Designing an antibody Fv against a bacterial BolA protein

A binding site that mixes charged and nonpolar groups poses a chemical problem: the binder must cover the greasy patches without stranding nearby charges away from water. On this target, a bacterial BolA family transcriptional regulator, a largely helical surface sets arginines and glutamates among valine, tyrosine and methionine, beside a short strand.

Target sequence: MYREPRGSVTRAGVNPEEMQKRIETAIPGASARVEGADRHFSAVVVAPAFEGRTRVEQHQMIYALFREEMASEEVHALALRTCTPAEREKETQNVAGHP

Starting Fv: VH: QVQLQQSGPGLVKPSGTLSLTCAVSGASITSGYLWSWVRQSPGRGLEWIGGILDARDTYYSPSLKSRVTMSVDQPKNQFSLHLTSVTAADTAVYYCARITQGTAYWGQGTLVTVSS VL: DIQLTQSPSSLSVSVGDRVTITCRASQAINDNLAWYQQKPGKAPKLLLYAADKLKSGVPSRFSGSGSGTDFTLTISSLQPEDFATYYCQHDGSRYFFGGGTKVEIK

Predicted starting complex, target first:
């Protein structure tokens, strides 16, 4: 049974599925995996749009999508891991070859 | 609640090294945020010194990068500033901060005086 | 390297005045601009983010506008507690601050 909490309004788009959709819609070619609850989230995002950008720039592209929720504390924590498809491919190759 | 608590000496001799530490509670310093140092001197206002992302990636202001390093102590959830070859021009209030779009958390500030 | 130029550097104003502070970026920064208020002896306080978005708890007399290179902070009717120094800040990649604008009560 779902009830709206008083003084702690949960918006549409502050759950992992809606956050994933927002990232993948806003960042071309992005693939995102979001986990979390209770205003604490983490996301792994792979996107070709990250090519040529510093890690800080990649993170700011994602944080920009949640500026209102971060300002209101509906997203209290959003831990990020970002990589390019090439970096993701190297990780997959390294894991497969590891003992 | 994210809180930043600063520590370190408030007096440094010219040509010495300024060292400050920021202890973080309520968030992990490896959580994808840029953890920064900012200083404020009389007449110059706020100056971003640099920051560290995920206990690994460092970003320094171009004007200070030859003299600044930052480090982390992950078990203690702390990050530190080291500024070498200081002069009177480095006298300032130093803040640690977590600044992102839409939020900012600041340490209490530390006045560091560079004096012989 | 992005430079932020604030003007004016100081203002002497009366309670009730409309105050306008400008911030110009040396290159386009989209809407990646924040405004801070700082009172003596205290850490800066975030007022606005994303150029025109008000932080929760900030009075509605504060507003922002602009995108690209030219940005404005407006206080529609100055109150005594608004005596402070105001800074713009670029928050898109590396965090650079403007030189500040000191607002003094006349």
């Amino acid at each position: 049974m779902y009830r709206e909490p008083r003084g702690s309004v949960t918006r549409a788009g502050v759950n992992p599925e809606e956050m994933q959709k927002r990232i993948e819609t806003a960042i071309p070619g992005a693939s995102a995996r979001v986990e979390g609850a209770d205003r604490h989230f983490s996301a792994v995002v792979v996107a070709p749009a990250f090519e040529g950008r510093t890690r800080v720039e990649q993170h700011q592209m994602i944080y920009a999508l949640f500026r209102e929720e971060m300002a209101s504390e509906e997203v209290h924590a959003l831990a990020l891991r970002t990589c390019t498809p090439a970096e993701r491919e190297k990780e997959t190759q390294n894991v497969a070859g590891h003992p | 609640q994210v809180q930043l608590q600063q520590s370190g000496p408030g007096l440094v001799k010219p040509s010495g090294t300024l060292s400050l530490t920021c202890a973080v509670s309520g968030a992990s310093i490896t959580s994808g945020y840029l953890w920064s140092w900012v200083r404020q001197s009389p007449g110059r206002g706020l100056e971003w010194i640099g920051g560290i992302l995920d206990a690994r990636d460092t970003y320094y202001s171009p004007s200070l990068k030859s003299r600044v390093t930052m480090s982390v102590d992950q078990p203690k959830n702390q990050f530190s500033l080291h500024l070498t070859s200081v002069t009177a021009a480095d006298t300032a209030v130093y803040y640690c901060a977590r600044i992102t779009q839409g939020t900012a958390y600041w340490g209490q500030g530390t006045l560091v005086t560079v004096s012989s | 390297d992005i430079q932020l130029t604030q003007s004016p550097s100081s203002l002497s104003v009366s309670v009730g005045d409309r105050v306008t502070i400008t911030c110009r970026a040396s290159q386009a920064i989209n809407d990646n601009l924040a405004w801070y208020q700082q009172k003596p002896g205290k850490a800066p306080k975030l007022l606005l983010y994303a150029a025109d978005k008000l932080k929760s708890g900030v009075p509605s007399r504060f507003s922002g506008s602009g995108s690209g290179t030219d940005f404005t902070l407006t206080i529609s009717s100055l109150q005594p507690e608004d005596f402070a120094t105001y800074y713009c800040q670029h928050d898109g990649s590396r965090y650079f601050f403007g030189g500040g604008t000191k607002v003094e009560i006349k």

All structures and binding effects here were computed, and only experiments could confirm them. Numbering is sequential along each chain. Binder residues are marked VH or VL, and unmarked residues belong to the target. The starting Fv served as the first lead.

The first trial, VL Asp31Thr/Ala50Leu, gave a predicted loss. VL Asp31 had formed a salt bridge with Arg67, and VL Ala50 had rested against the same arginine. The variant could not be placed reliably, so lost charge pairing and crowding by leucine were only plausible causes.

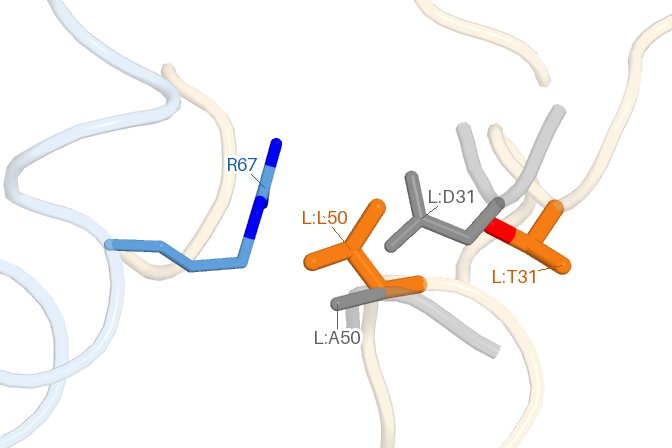
VL Asp31Thr/Ala50Leu near Arg67, with old side chains gray, new ones orange and target residues blue. Here and below, any dashes link polar atoms that lie close in one sampled model; the description keeps to bonds found in a majority of the models.

In the second trial, VH Tyr105Leu with VL Ser93Tyr was computed to be unfavorable. VH Tyr105 had hydrogen-bonded to Glu73, and VL Ser93 had touched Glu57. No dependable model emerged, but a leucine side chain cannot supply that bond, and tyrosine may have been too large to replace serine.

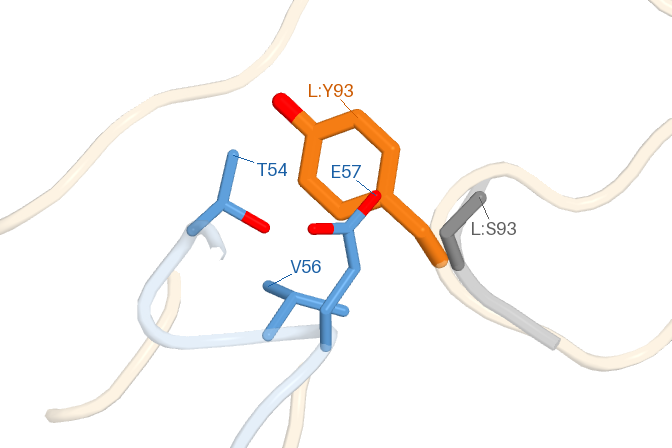
VL Ser93Tyr overlaid on the earlier pose, near Thr54, Val56 and Glu57.

VH Leu53Asp with VL Lys55Ala, the third trial, was predicted to destabilize the complex. The leucine had lain against Arg55, Val56 and His59, while the lysine had hydrogen-bonded to the Ala71 backbone. The new geometry was uncertain, and neither mutation could be blamed alone.

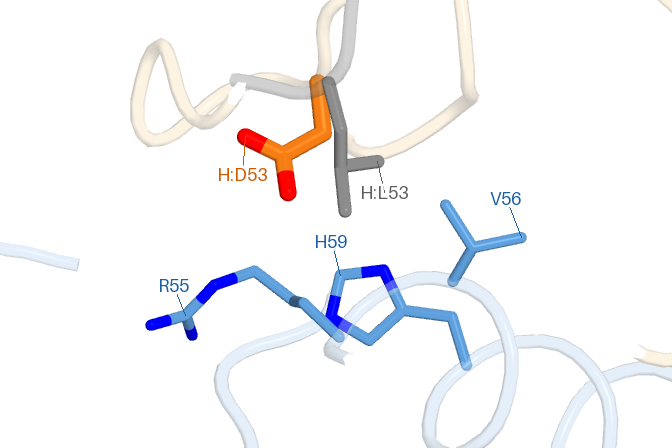
VH Leu53Asp beside Arg55, Val56 and His59.

The fourth trial combined VH Leu53Ile/Tyr59Phe with VL Asp31Tyr, for a predicted loss. Besides reshaping the side chain next to Val56, it removed the VH Tyr59 hydroxyl, a partner for the Arg55 backbone, and the charge facing Arg67. Those polar losses may have mattered, although the new contacts were unresolved.

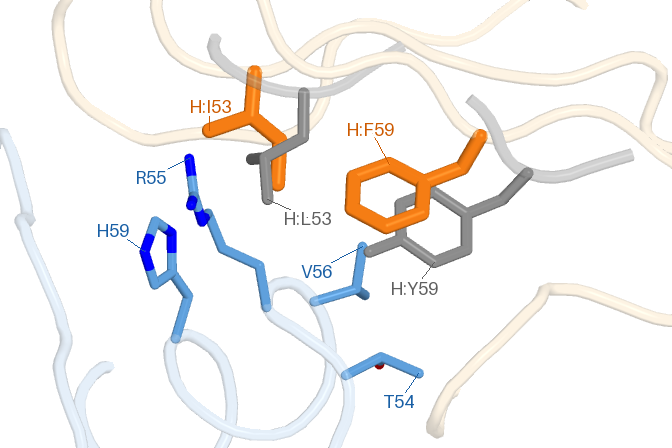
VH Leu53Ile/Tyr59Phe beside Thr54, Arg55, Val56 and His59.

The fifth trial, VH Asp54Phe/Asp57Asn with VL Tyr95Glu, was computed to be unfavorable. VH Asp54 had only grazed His59 and Leu80, as VH Asp57 had Arg55, whereas VL Tyr95 had hydrogen-bonded to Gln60. Disturbing that bond was a possible cause, but no reliable structure was available to show it.

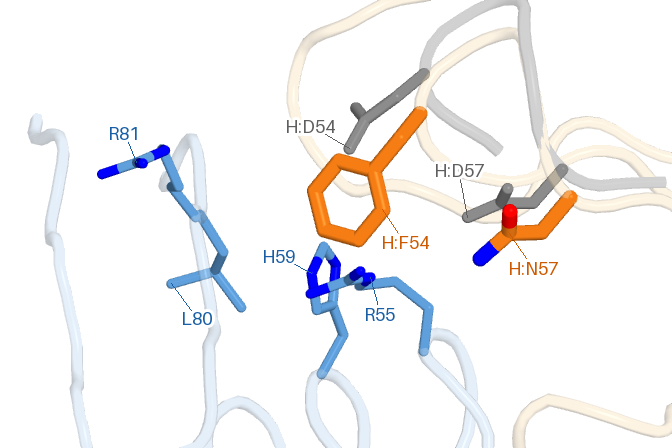
VH Asp54Phe/Asp57Asn overlaid on the earlier pose, near Arg55, His59, Leu80 and Arg81.

In the sixth trial, VH Leu53Asp/Tyr59His gave a predicted gain and became the current lead. VH Asp53 traded leucine's packing for a salt bridge with Arg55. VH His59 lay against Arg55 and Val56, without tyrosine's bond to the target backbone. Hydrogen bonds also shifted in CDR-H1, where the backbones of VH Gly26 and VH Ser31 engaged His76 and Leu78, while VH Gly32 lost its bonds. The same aspartate had featured in the third trial's predicted loss, so the accompanying mutation evidently mattered.

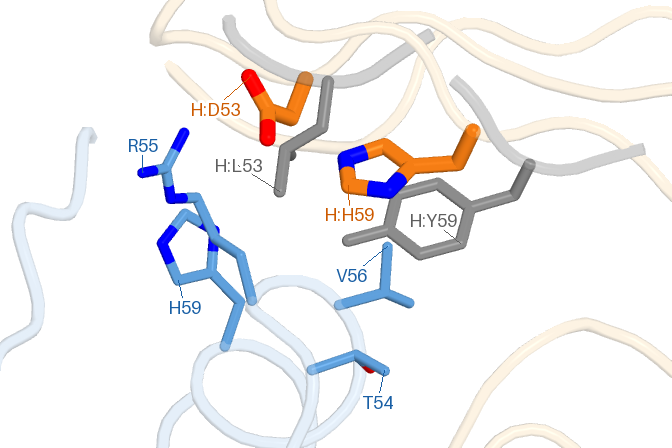
VH Leu53Asp/Tyr59His beside Thr54, Arg55, Val56 and His59.

The seventh trial, VH Gly26Tyr/Arg98His, brought a large predicted loss. Both positions had met His76, the glycine through a backbone hydrogen bond and the arginine only lightly. Glycine may have allowed a loop shape that tyrosine could not adopt, though the variant's placement was uncertain.

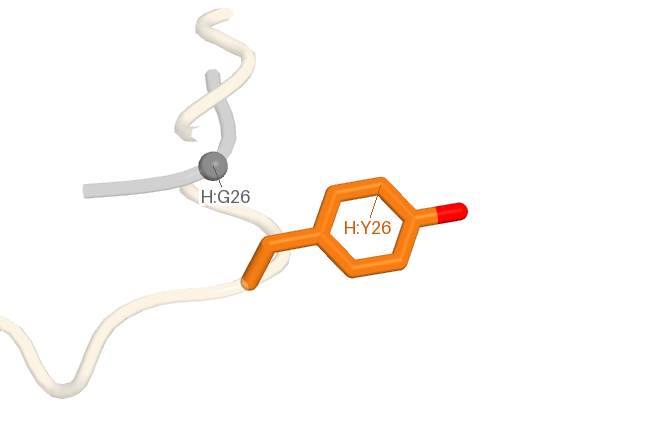
VH Gly26Tyr, with no target residue close enough to be drawn.

VL Asp91Asn, alone in the eighth trial, was predicted to stabilize the complex greatly and was carried forward. The aspartate's backbone had hydrogen-bonded to Gln60, which asparagine merely brushed. Elsewhere, VH Asp57 settled against Arg55 and VH Gln101 against Tyr63, while other contacts disappeared, including the bond from VL Lys55 to Ala71. These exchanges did not clearly explain so large an effect. Because asparagine keeps aspartate's shape without its charge, the mutation may have relieved the cost of holding a carboxylate partly away from water.

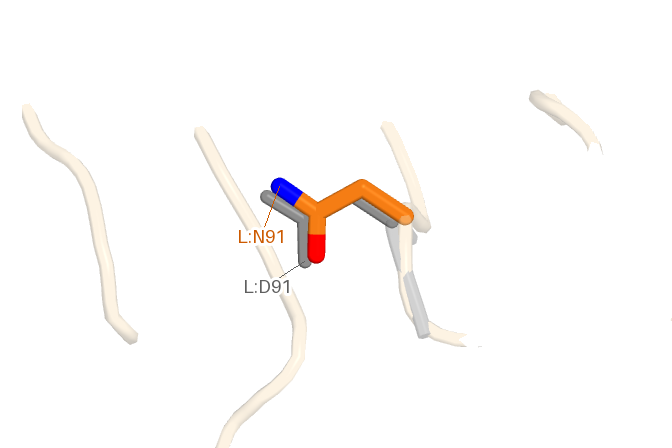
VL Asp91Asn, with no target residue near enough to appear.

The ninth trial joined VH Asp53Thr/His59Ser to VL Asn91Leu, and a predicted gain made it the current lead. VH Thr53 gave up the Arg55 salt bridge and skimmed Val56 and His59, VH Ser59 kept contact with Val56, and VL Leu91 remained marginal at Gln60. Meanwhile VH Thr100 and VH Thr103 closed against Met70, and VH Ser31 against Ala77. Better packing elsewhere may have outweighed the lost bridge, but no single mutation could take the credit.

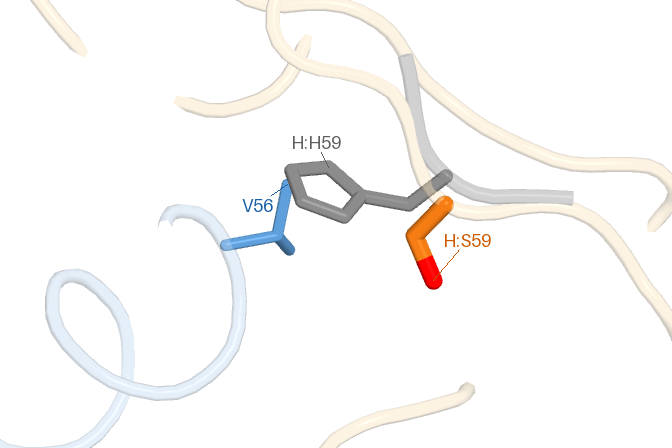
VH His59Ser beside Val56, with the old binder overlaid on the new pose.

In the tenth trial, VH Tyr33Phe/Leu34Trp/Asp57Ser was computed to be strongly unfavorable. VH Tyr33 had nestled among Tyr63, Met70, His76 and Ala77, hydrogen-bonding to the His76 backbone. VH Leu34 had covered Val56, and VH Asp57 had touched Arg55. Without a trustworthy model, the missing hydroxyl and the bulk of tryptophan remained suspects only.

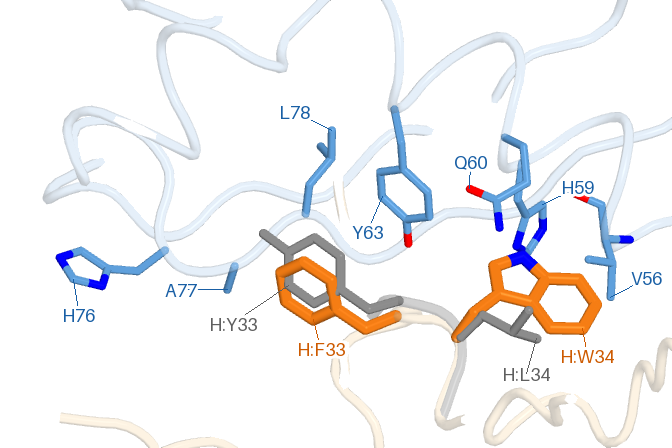
VH Tyr33Phe/Leu34Trp overlaid on the earlier pose, near residues including Val56, Tyr63 and His76.

The eleventh trial, VH Tyr33Arg/Gly102Ser, produced a large predicted loss. The Fv adopted a different pose, with VH Arg33 forming a salt bridge to Glu57 instead of occupying tyrosine's place by Tyr63 and Met70. VH Ser102 made no steady contact where glycine had brushed Arg67 and Ala71. A new charge pair apparently could not replace the aromatic anchor.

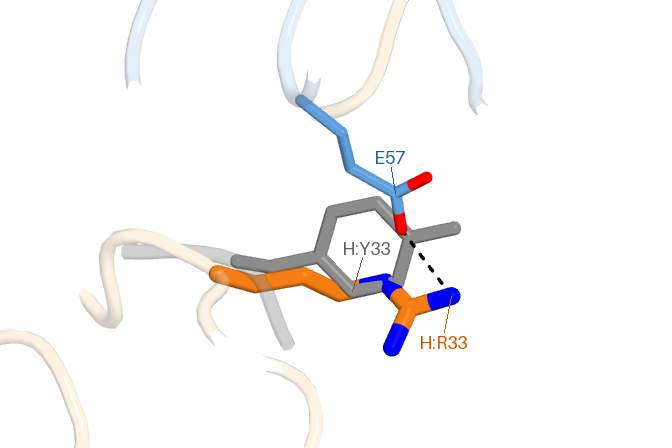
VH Tyr33Arg beside Glu57, with the old binder overlaid on the new pose.

VH Gly102Leu with VL Asp31Asn, the twelfth trial, was predicted to destabilize the complex severely. The leucine reached Met70, but VH Thr100 lost its contact there. The asparagine reduced the Arg67 salt bridge to a hydrogen bond. Either crowding in CDR-H3 or the missing charge could have been responsible.

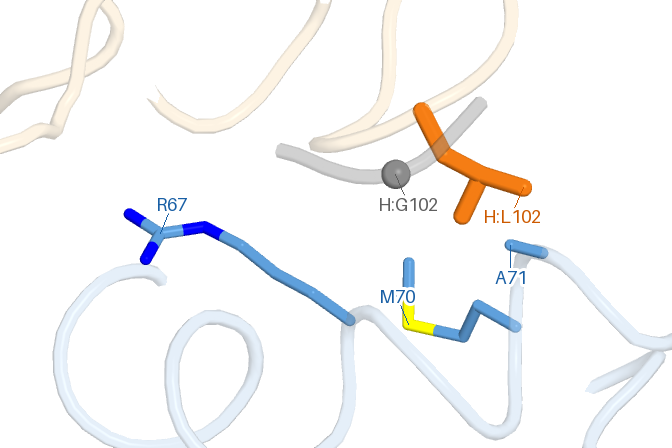
VH Gly102Leu beside Arg67, Met70 and Ala71.

The thirteenth trial, VH Gly32Gln/Thr53Gly with VL Asp31Thr, gave a large predicted loss. VH Gln32 gained hydrogen bonds to Tyr63 and Leu80, where glycine had made little contact. However, VH Gly53 lost touch with the target, VH Ser59 left Val56, and VL Thr31 scarcely reached Arg67. The added bonds seemingly could not repay the lost packing and salt bridge.

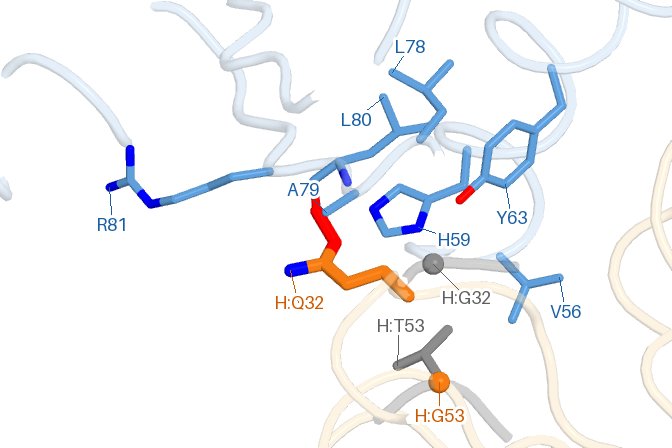
VH Gly32Gln/Thr53Gly near residues including Val56, Tyr63, Ala79 and Leu80.

In the fourteenth trial, VH Gly102Ala with VL Leu91Asn left predicted binding essentially unchanged, and the current lead stayed. Alanine met Arg67 and Ala71 more fully than glycine had, while asparagine, like leucine, only grazed Gln60. Unless the effects cancelled, a methyl group was tolerated at VH 102 and either neutral residue served at VL 91.

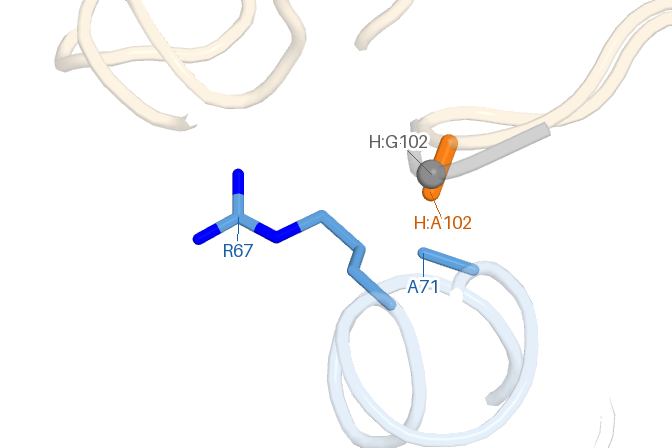
VH Gly102Ala beside Arg67 and Ala71.

The fifteenth trial, VH Leu34Phe/Asp57Leu with VL Lys53Pro, was computed to be highly unfavorable. The two VH residues had contacted Val56 and Arg55, and the lysine had formed a salt bridge with Glu68. The variant's arrangement was unresolved, but proline removed that charge and may have distorted CDR-L2, while phenylalanine may have crowded Val56.

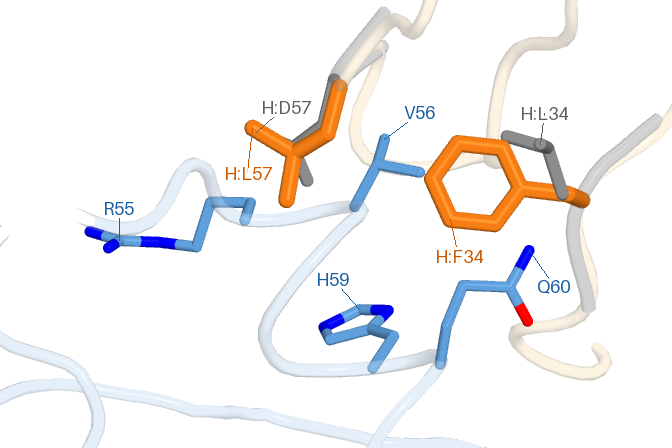
VH Leu34Phe/Asp57Leu overlaid on the earlier pose, near Arg55, Val56, His59 and Gln60.

VL Ala50Gly/Ser93Gly, the sixteenth trial, was computed to be about neutral and was not retained. Packing against Arg67 and Glu57 faded to glancing contact, while VH Tyr105 gained a bond to Glu73. The two small side chains appeared dispensable, perhaps because other contacts adjusted.

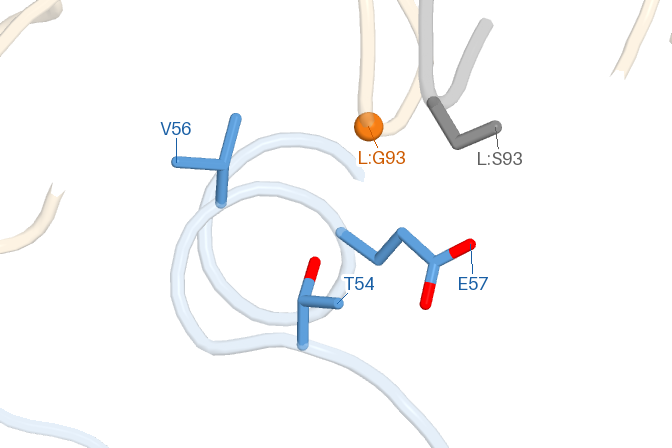
VL Ser93Gly beside Thr54, Val56 and Glu57.

The seventeenth trial paired VH Gly32Ile with VL Tyr95Phe, for a large predicted loss. Phenylalanine still touched Gln60 but could not hydrogen-bond to it. Isoleucine lost even glycine's light contacts, and neighboring VH Tyr33 lost its bond to Tyr63 and its packing against Met70 and His76. The branched side chain may have displaced that anchor.

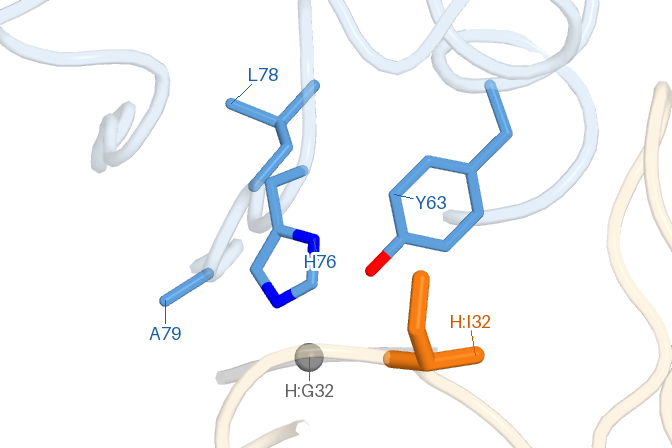
VH Gly32Ile near Tyr63, His76, Leu78 and Ala79.

The best design was therefore that of the ninth trial. It differed from the start by VH Leu53Thr/Tyr59Ser and VL Asp91Leu, which together gave a large predicted gain and a confidently modelled interface.

Final Fv: VH: QVQLQQSGPGLVKPSGTLSLTCAVSGASITSGYLWSWVRQSPGRGLEWIGGITDARDTSYSPSLKSRVTMSVDQPKNQFSLHLTSVTAADTAVYYCARITQGTAYWGQGTLVTVSS VL: DIQLTQSPSSLSVSVGDRVTITCRASQAINDNLAWYQQKPGKAPKLLLYAADKLKSGVPSRFSGSGSGTDFTLTISSLQPEDFATYYCQHLGSRYFFGGGTKVEIK

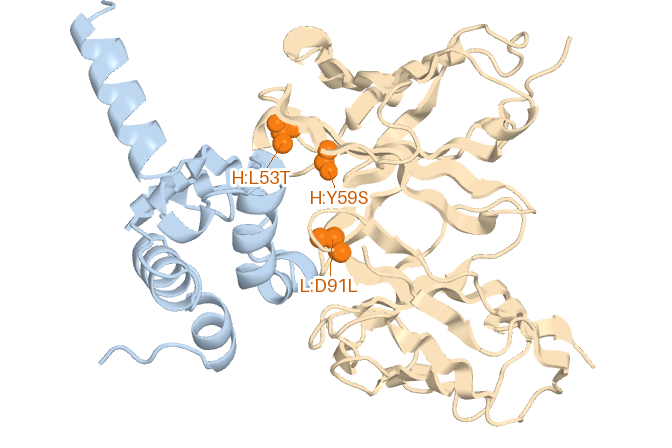
The final complex, with the target pale blue, the binder pale orange and side chains changed from the start as orange spheres.

Overall, the predictions favored tyrosine at VH 33 against Tyr63, Met70 and His76, supported by backbone pairing from VH Ser31 to the target strand and by VH Thr100 and VH Thr103 on Met70. They favored keeping polar partners along the helix: VL Asp31 for Arg67, VL Lys53 for Glu68 and VL Tyr95 for Gln60. Near Val56, the preferred combination was leucine at VH 34 with small polar residues at VH 53 and VH 59. The clearest preference was for an uncharged residue at VL 91, the only position mutated alone. On the less direct evidence of combined mutations, the predictions argued against replacing VH Gly26 or VH Gly32 with larger residues, placing an aromatic ring at VH 34, going beyond alanine at VH 102, or removing the negative charge facing Arg67.